Biochemist: Our target is an ImmA/IrrE family metallo-endopeptidase from Ruminococcus, possibly just one domain of it, and the binder is a 69-residue minibinder. Which surface does the binder cover? The two sequences are these.
Target: MDSDAVYRQIRNLIQHWGTNDPLQLAADMGIMLYDCPDFSQLLGMYTCRWRHRIVLMNPNVHENLYRMVLAHEIGHDQLHRHLAGGEGLREFRLFHTSSQTEYEANVWAAHLLIDNGELMELILNGYDAAAAASMLGVDVNLLLIKVQQMQKLGMRLRLPYAPDSTFFRKIRES
Starting binder: NKILKVLFKIFKILIIGEIKVIAKIDEIDEDGDDDGDEKKELKKMLKKFEKLEKKVEKLYDKYEEKEKQ

Structural biologist: It covers a patch of strands and loops with a greasy centre and a charged rim. Target Met32, Tyr34, Met45 and Leu56 lie on strands, with target Phe39 and Trp50 on nearby loops. Around them sit target Asp38, Glu87 and three arginines, Arg49, Arg51 and Arg90. The binder's first helix supplies most of the hydrophobic contacts, while its second adds acids facing target Arg49 and Arg51. All of this, including every effect on binding, is estimated from modelled structures and has not been tested by experiment.

Biochemist: Take the first mutant: glutamine in place of Ile15, asparagine in place of Ile22, leucine in place of Asp26 and isoleucine in place of Glu27. Is it likely to be harmful to binding?

Structural biologist: Yes, it is predicted to be harmful, so the starting design remains the parent. There, binder Ile22 packs on target Glu87 and Arg90, Asp26 forms a salt bridge with target Arg90, and the Glu27 side chain hydrogen-bonds to the backbone of target Gln41. Ile15 makes only slight contact. The mutant's modelled placement is too uncertain to read new contacts from. Losing the charge at Asp26 may contribute, but the four mutations can't be separated.

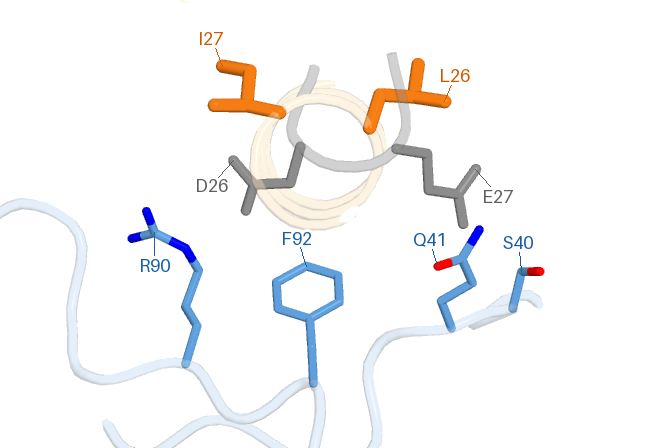
Leucine in place of Asp26 and isoleucine in place of Glu27, with the old side chains gray, the new ones orange, and target Ser40, Gln41, Arg90 and Phe92 blue. These views use one predicted model apiece and draw its polar contacts as dashes; the discussion ignores those that don't recur across predictions.

Biochemist: Now phenylalanine in place of Leu7, phenylalanine in place of Ile22 and leucine in place of Asp26. What does that do to affinity for the target?

Structural biologist: It lowers it, by prediction, and the parent is unchanged. Leu7 only grazes target Trp50 to begin with. Ile22 and Asp26 both work around target Arg90, and Asp26 also packs on target Phe92. Again the model gives no dependable placement. Leucine can't replace the acid's salt bridge, which may be part of the problem.

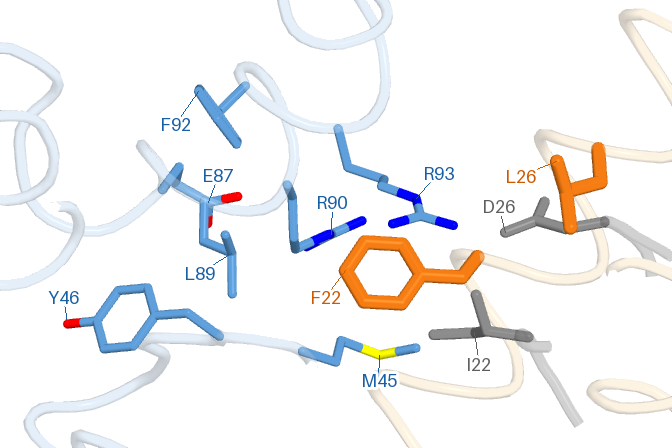
Phenylalanine in place of Ile22 and leucine in place of Asp26, with target Met45, Tyr46, Glu87, Leu89, Arg90, Phe92 and Arg93.

Biochemist: Next is a single mutation, tyrosine in place of Lys12. Does the mutant gain or lose affinity compared with the parent?

Structural biologist: Neither; the predicted affinity is conserved, and the parent stays. Lysine packs on target Tyr34, and so does tyrosine. Lysine's long carbon chain can cover an aromatic ring much as another ring does, which probably explains the tie.

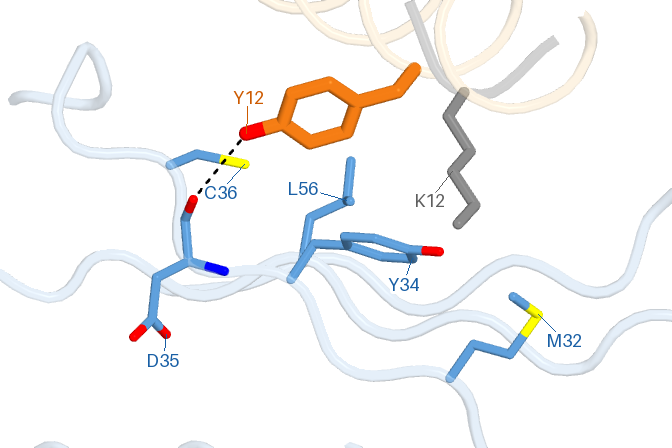
Tyrosine in place of Lys12, with target Met32, Tyr34, Asp35, Cys36 and Leu56.

Biochemist: Leucine in place of Phe11, alone. Favourable or unfavourable?

Structural biologist: Favourable, according to the prediction, and this mutant becomes the parent. Phe11 packs on target Arg49 and Trp50; Leu11 keeps only Trp50. Nearby, binder Phe8 packs on target Arg51 and its backbone hydrogen-bonds to target His52, which Lys12 also reaches. The salt bridge from binder Glu64 to target Arg51 drops out. Perhaps the smaller side chain lets its neighbours settle better.

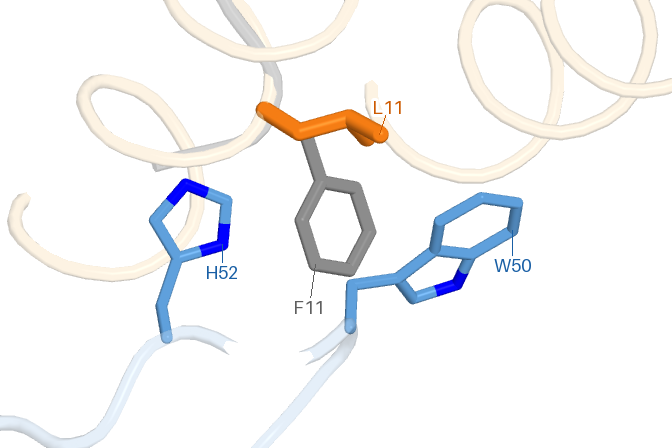
Leucine in place of Phe11, with target Trp50 and His52.

Biochemist: On that parent, try isoleucine in place of Lys12, leucine in place of Ile15, glycine in place of Asp33 and alanine in place of Glu65. Is binding preserved?

Structural biologist: Preserved and improved, the model predicts, so all four mutations carry forward. Lys12 packs on target Met32 and His52, whereas Ile12 packs on target Tyr34 and Ile54. Ile15 sits against target Arg49; Leu15 packs on target Trp50 and Leu56 instead. Both changes put greasy side chains on greasy residues, a plausible source of the gain. The binder also shifts, with Phe8 trading target Arg51 and His52's hydrogen bond for Met32 and Trp50. Positions 33, in the loop, and 65 touch nothing steadily before or after, though their share can't be ruled out.

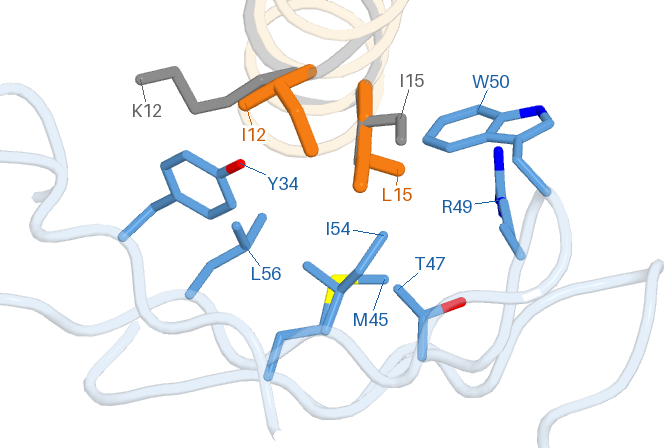
Leucine in place of Ile15 and isoleucine in place of Lys12, with target Tyr34, Met45, Thr47, Arg49, Trp50, Ile54 and Leu56.

Biochemist: Then glutamate in place of Asp26 with isoleucine in place of Phe49. Harmful to binding?

Structural biologist: No, likely beneficial, as computed, and the pair joins the parent. Asp26 packs on target Phe92 here; Glu26 does too and adds a salt bridge with target Arg90. The longer acid probably reaches the arginine more easily. Position 49, on the second helix, has no steady target contact with either residue, so its part is unknown.

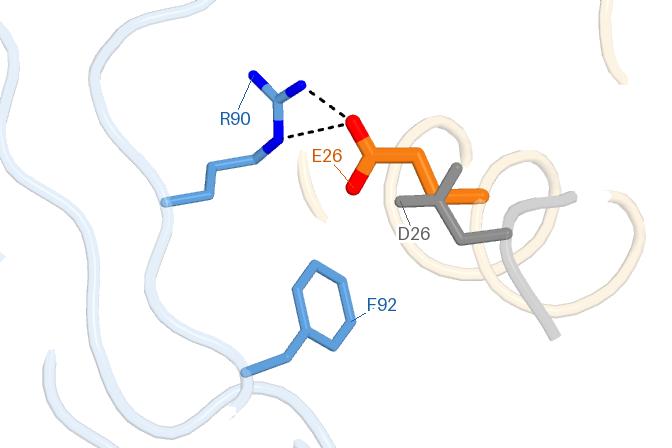
Glutamate in place of Asp26, with target Arg90 and Phe92.

Biochemist: Alanine in place of Ile13, valine in place of Ile19 and leucine in place of Ala23. What happens to affinity?

Structural biologist: The prediction raises it, and this mutant is the new parent. Val19 keeps target Phe39 and Met45 but gives up Leu56. Ala23 packs on target Phe92, while Leu23 packs on target Leu42. Binder Ile22 leaves target Glu87 and Arg90 for Leu89 and Phe92, a more hydrophobic setting that may help. Position 13 has no steady contact either way, and the three effects can't be divided.

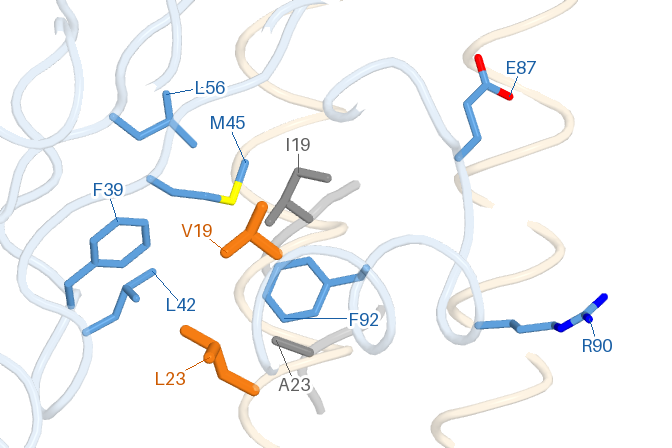
Valine in place of Ile19 and leucine in place of Ala23, with target Phe39, Leu42, Met45, Leu56, Glu87, Arg90 and Phe92.

Biochemist: Consider lysine in place of Phe8 plus methionine in place of Glu50. Gain or loss against the parent?

Structural biologist: It loses affinity in the prediction, and the parent stands. Phe8 packs on target Trp50 and His52; Lys8 touches Met32 and His52 but not the tryptophan. Glu50 has only a glancing contact with target Gly88 and Leu89, which methionine loses. Putting a charge where an aromatic ring covered Trp50 is a likely cost, though methionine may share the blame.

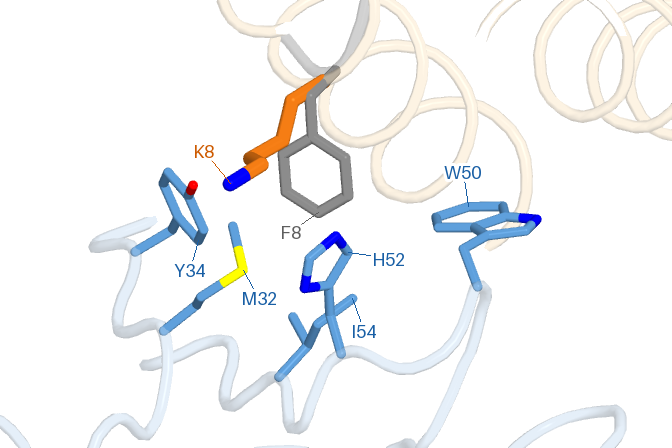
Lysine in place of Phe8, with target Met32, Tyr34, Trp50, His52 and Ile54.

Biochemist: Phenylalanine in place of Leu23, with asparagine in place of Glu50. Favourable?

Structural biologist: Unfavourable, by the model's estimate, and it is not carried forward. Phe23 packs on target Leu42 just as Leu23 does, so that contact doesn't explain the loss. However, the binder shifts, and Ile22 comes away from target Leu89 and Phe92. Phenylalanine's extra bulk might cause this, but asparagine came with it.

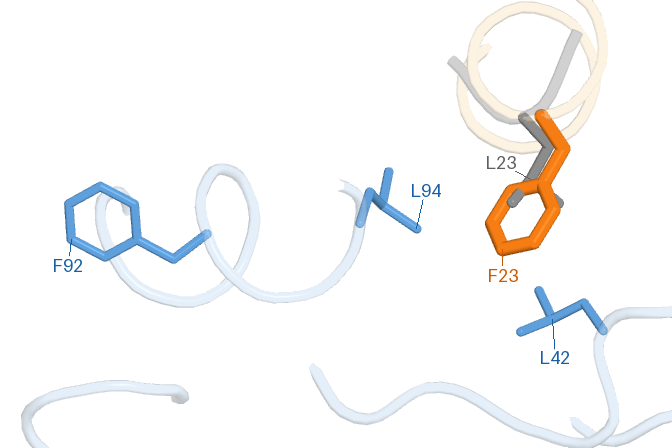
Phenylalanine in place of Leu23, with target Leu42, Phe92 and Leu94.

Biochemist: Four together: valine in place of Phe8, serine in place of Leu23, glutamate in place of Asp29 and phenylalanine in place of Tyr60. Is binding preserved?

Structural biologist: No, it's predicted to be greatly reduced, and the parent is kept. Val8 holds target His52 but not Trp50, Ser23 hardly reaches target Leu42, and Glu29 lacks the salt bridge Asp29 makes with target Arg93. Phe60 does pack on target Trp50 and Arg51, where Tyr60 made slight contact. The binder moves, and Leu15 loses target Thr47 and Ile54. Less hydrophobic cover probably matters, but no single mutation can be blamed.

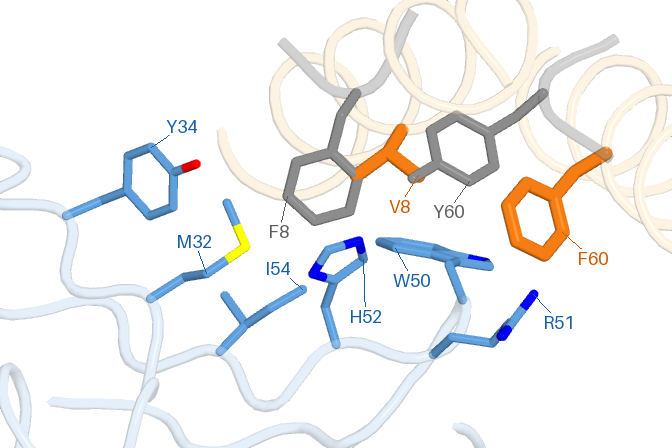
Valine in place of Phe8 and phenylalanine in place of Tyr60, with target Met32, Tyr34, Trp50, Arg51, His52 and Ile54.

Biochemist: Leucine in place of Lys20, by itself. Likely to be harmful?

Structural biologist: No, likely neutral, on the computed result, so the parent doesn't change. Lys20 forms a salt bridge with target Asp38; Leu20 packs on Asp38 and Phe39 instead. Greasy contact with the phenylalanine may make up for the lost charge pair.

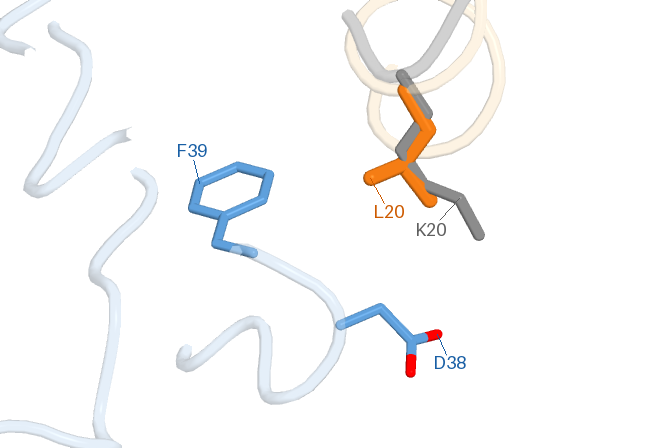
Leucine in place of Lys20, with target Asp38 and Phe39.

Biochemist: Phenylalanine in place of Leu46, another single mutation. Its effect on affinity?

Structural biologist: Lowers it, the prediction says, and the parent remains. That is puzzling, because Leu46 barely meets target Leu89 while Phe46 packs on both Gly88 and Leu89. Elsewhere, Leu15 loses target Ile54 and Glu26 loses Arg93. The contacts don't clearly explain the result.

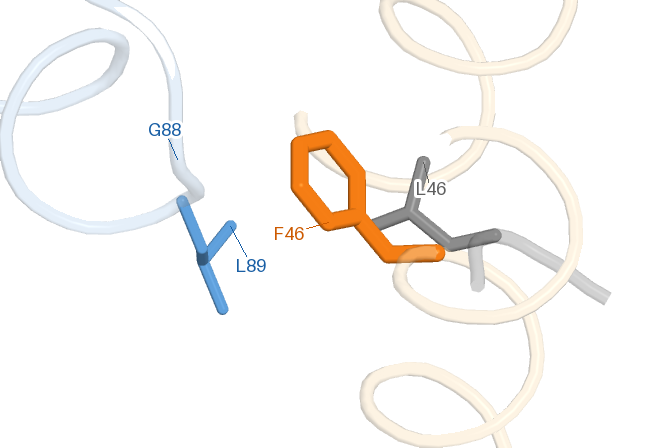
Phenylalanine in place of Leu46, with target Gly88 and Leu89.

Biochemist: Now histidine in place of Leu11, methionine in place of Lys20, leucine in place of Asp61 and alanine in place of Glu64. Does this gain or lose?

Structural biologist: It loses a great deal of affinity, as modelled, and is set aside. His11 still packs on target Trp50 and adds Arg49, and Met20 packs on target Asp38 and Phe39. But Asp61 and Glu64 both form salt bridges with target Arg51, and their replacements form none. Removing both acids at once is a plausible cause, though the binder also shifts and the other two mutations may contribute.

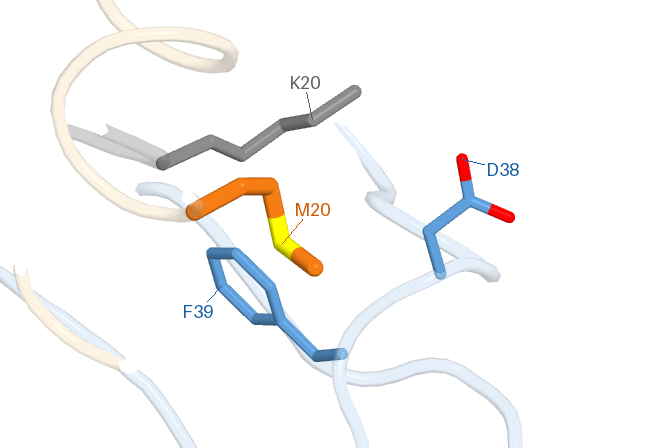
Methionine in place of Lys20, with target Asp38 and Phe39.

Biochemist: Lysine in place of Glu30. Favourable or unfavourable?

Structural biologist: Neither; it looks neutral in the prediction, and the parent holds. Glu30 sits near target Glu173, a like charge, and Lys30 only brushes that residue. Any relief may be offset elsewhere, since binder Asp29 loses its salt bridge with target Arg93.

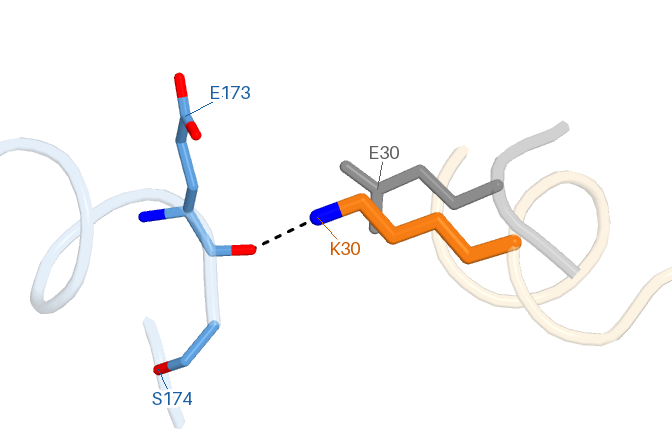
Lysine in place of Glu30, with target Glu173 and Ser174.

Biochemist: Arginine in place of Ile12, valine in place of Leu15, lysine in place of Leu23 and alanine in place of Glu50. Is binding preserved?

Structural biologist: No, the predicted loss is large, and the parent stays. Ile12 packs on target Tyr34 and Ile54, Leu15 on Thr47, Trp50, Ile54 and Leu56, and Leu23 on Leu42. The mutant has no reliable modelled placement, so its contacts can't be described. Two new positive charges in a hydrophobic area are a likely burden, but the mutations came as a set.

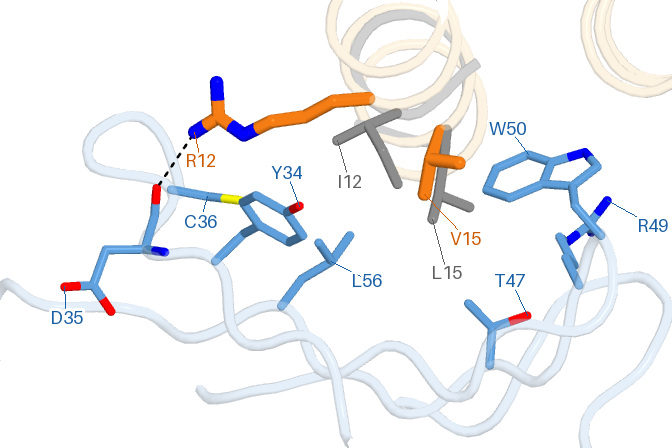
Valine in place of Leu15 and arginine in place of Ile12, with target Tyr34, Asp35, Cys36, Thr47, Arg49, Trp50 and Leu56.

Biochemist: Serine in place of Asp61, alone. Harmful?

Structural biologist: No, likely neutral, as predicted, so there is no new parent. Asp61's salt bridge with target Arg51 disappears and serine makes no steady contact. Glu64 also pairs with that arginine in the parent, which may cushion the loss.

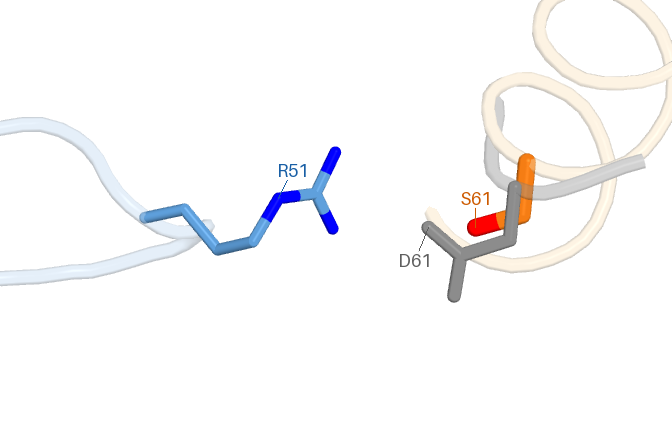
Serine in place of Asp61, with target Arg51.

Biochemist: And leucine in place of Phe8, also alone. What does it do to affinity?

Structural biologist: Leaves it unchanged, by prediction, and the parent is retained. Leu8 packs on target Met32 and His52 rather than Trp50 and His52, and binder Tyr60 gains a hydrogen bond to His52. One large hydrophobic side chain seems able to stand in for the other.

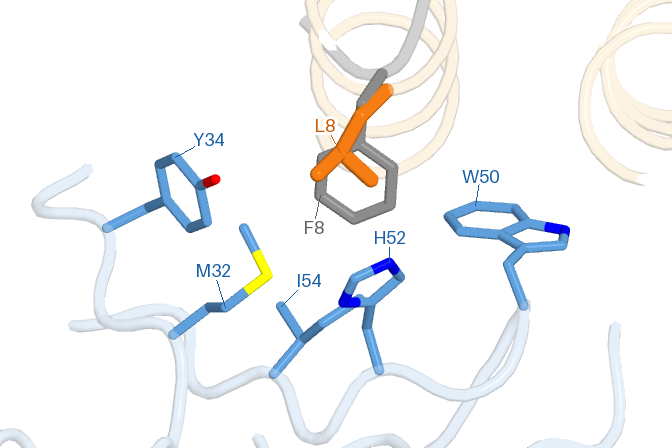
Leucine in place of Phe8, with target Met32, Tyr34, Trp50, His52 and Ile54.

Biochemist: So which design ends up on top?

Structural biologist: The parent that took on Ala13, Val19 and Leu23, which also carries Leu11, Ile12, Leu15, Glu26, Gly33, Ile49 and Ala65. It is predicted to bind far better than the starting design.
Final binder: NKILKVLFKILIALLIGEVKVILKIEEIDEDGGDDGDEKKELKKMLKKIEKLEKKVEKLYDKYEAKEKQ

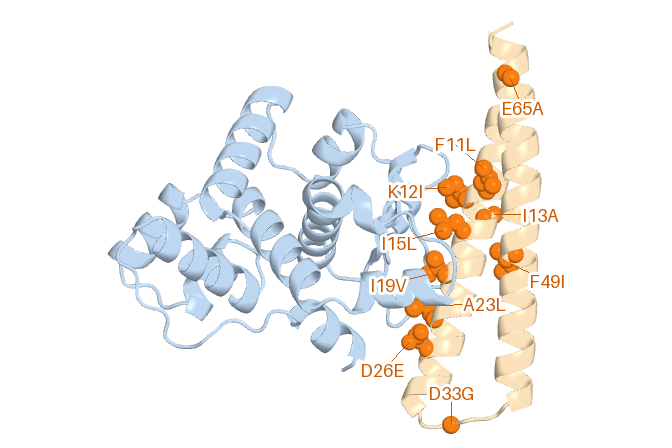
The whole final complex, with the target pale blue, the binder pale orange, and the side chains that differ from the start shown as orange spheres.

Biochemist: What does this target want from a binder?

Structural biologist: The predictions favor a first helix with a hydrophobic face. Position 8 wants a large greasy residue, and phenylalanine and leucine serve equally. Leucine suits position 11, the clearest gain because it was tested alone. Isoleucine at 12 and leucine at 15 appear in the best design, covering target Tyr34, Trp50, Ile54 and Leu56, while valine at 19 and leucine at 23 meet Phe39, Met45 and Leu42. Those four arrived in groups, so their individual worth is less certain.

Biochemist: And the charged rim?

Structural biologist: Acids suit the arginines. Glutamate at 26 and aspartate at 29 face target Arg93, Glu53 pairs with Arg49, and Asp61 and Glu64 pair with Arg51. Asp61 alone looks dispensable. Position 20 tolerates lysine or leucine, and position 30 either charge.

Biochemist: What is best avoided?

Structural biologist: The predictions disfavor phenylalanine at 46, though the contacts don't say why. More tentatively, because these mutations came in company, they warn against a charge at 8, 12 or 23, leucine at 26, and stripping both acids that face target Arg51.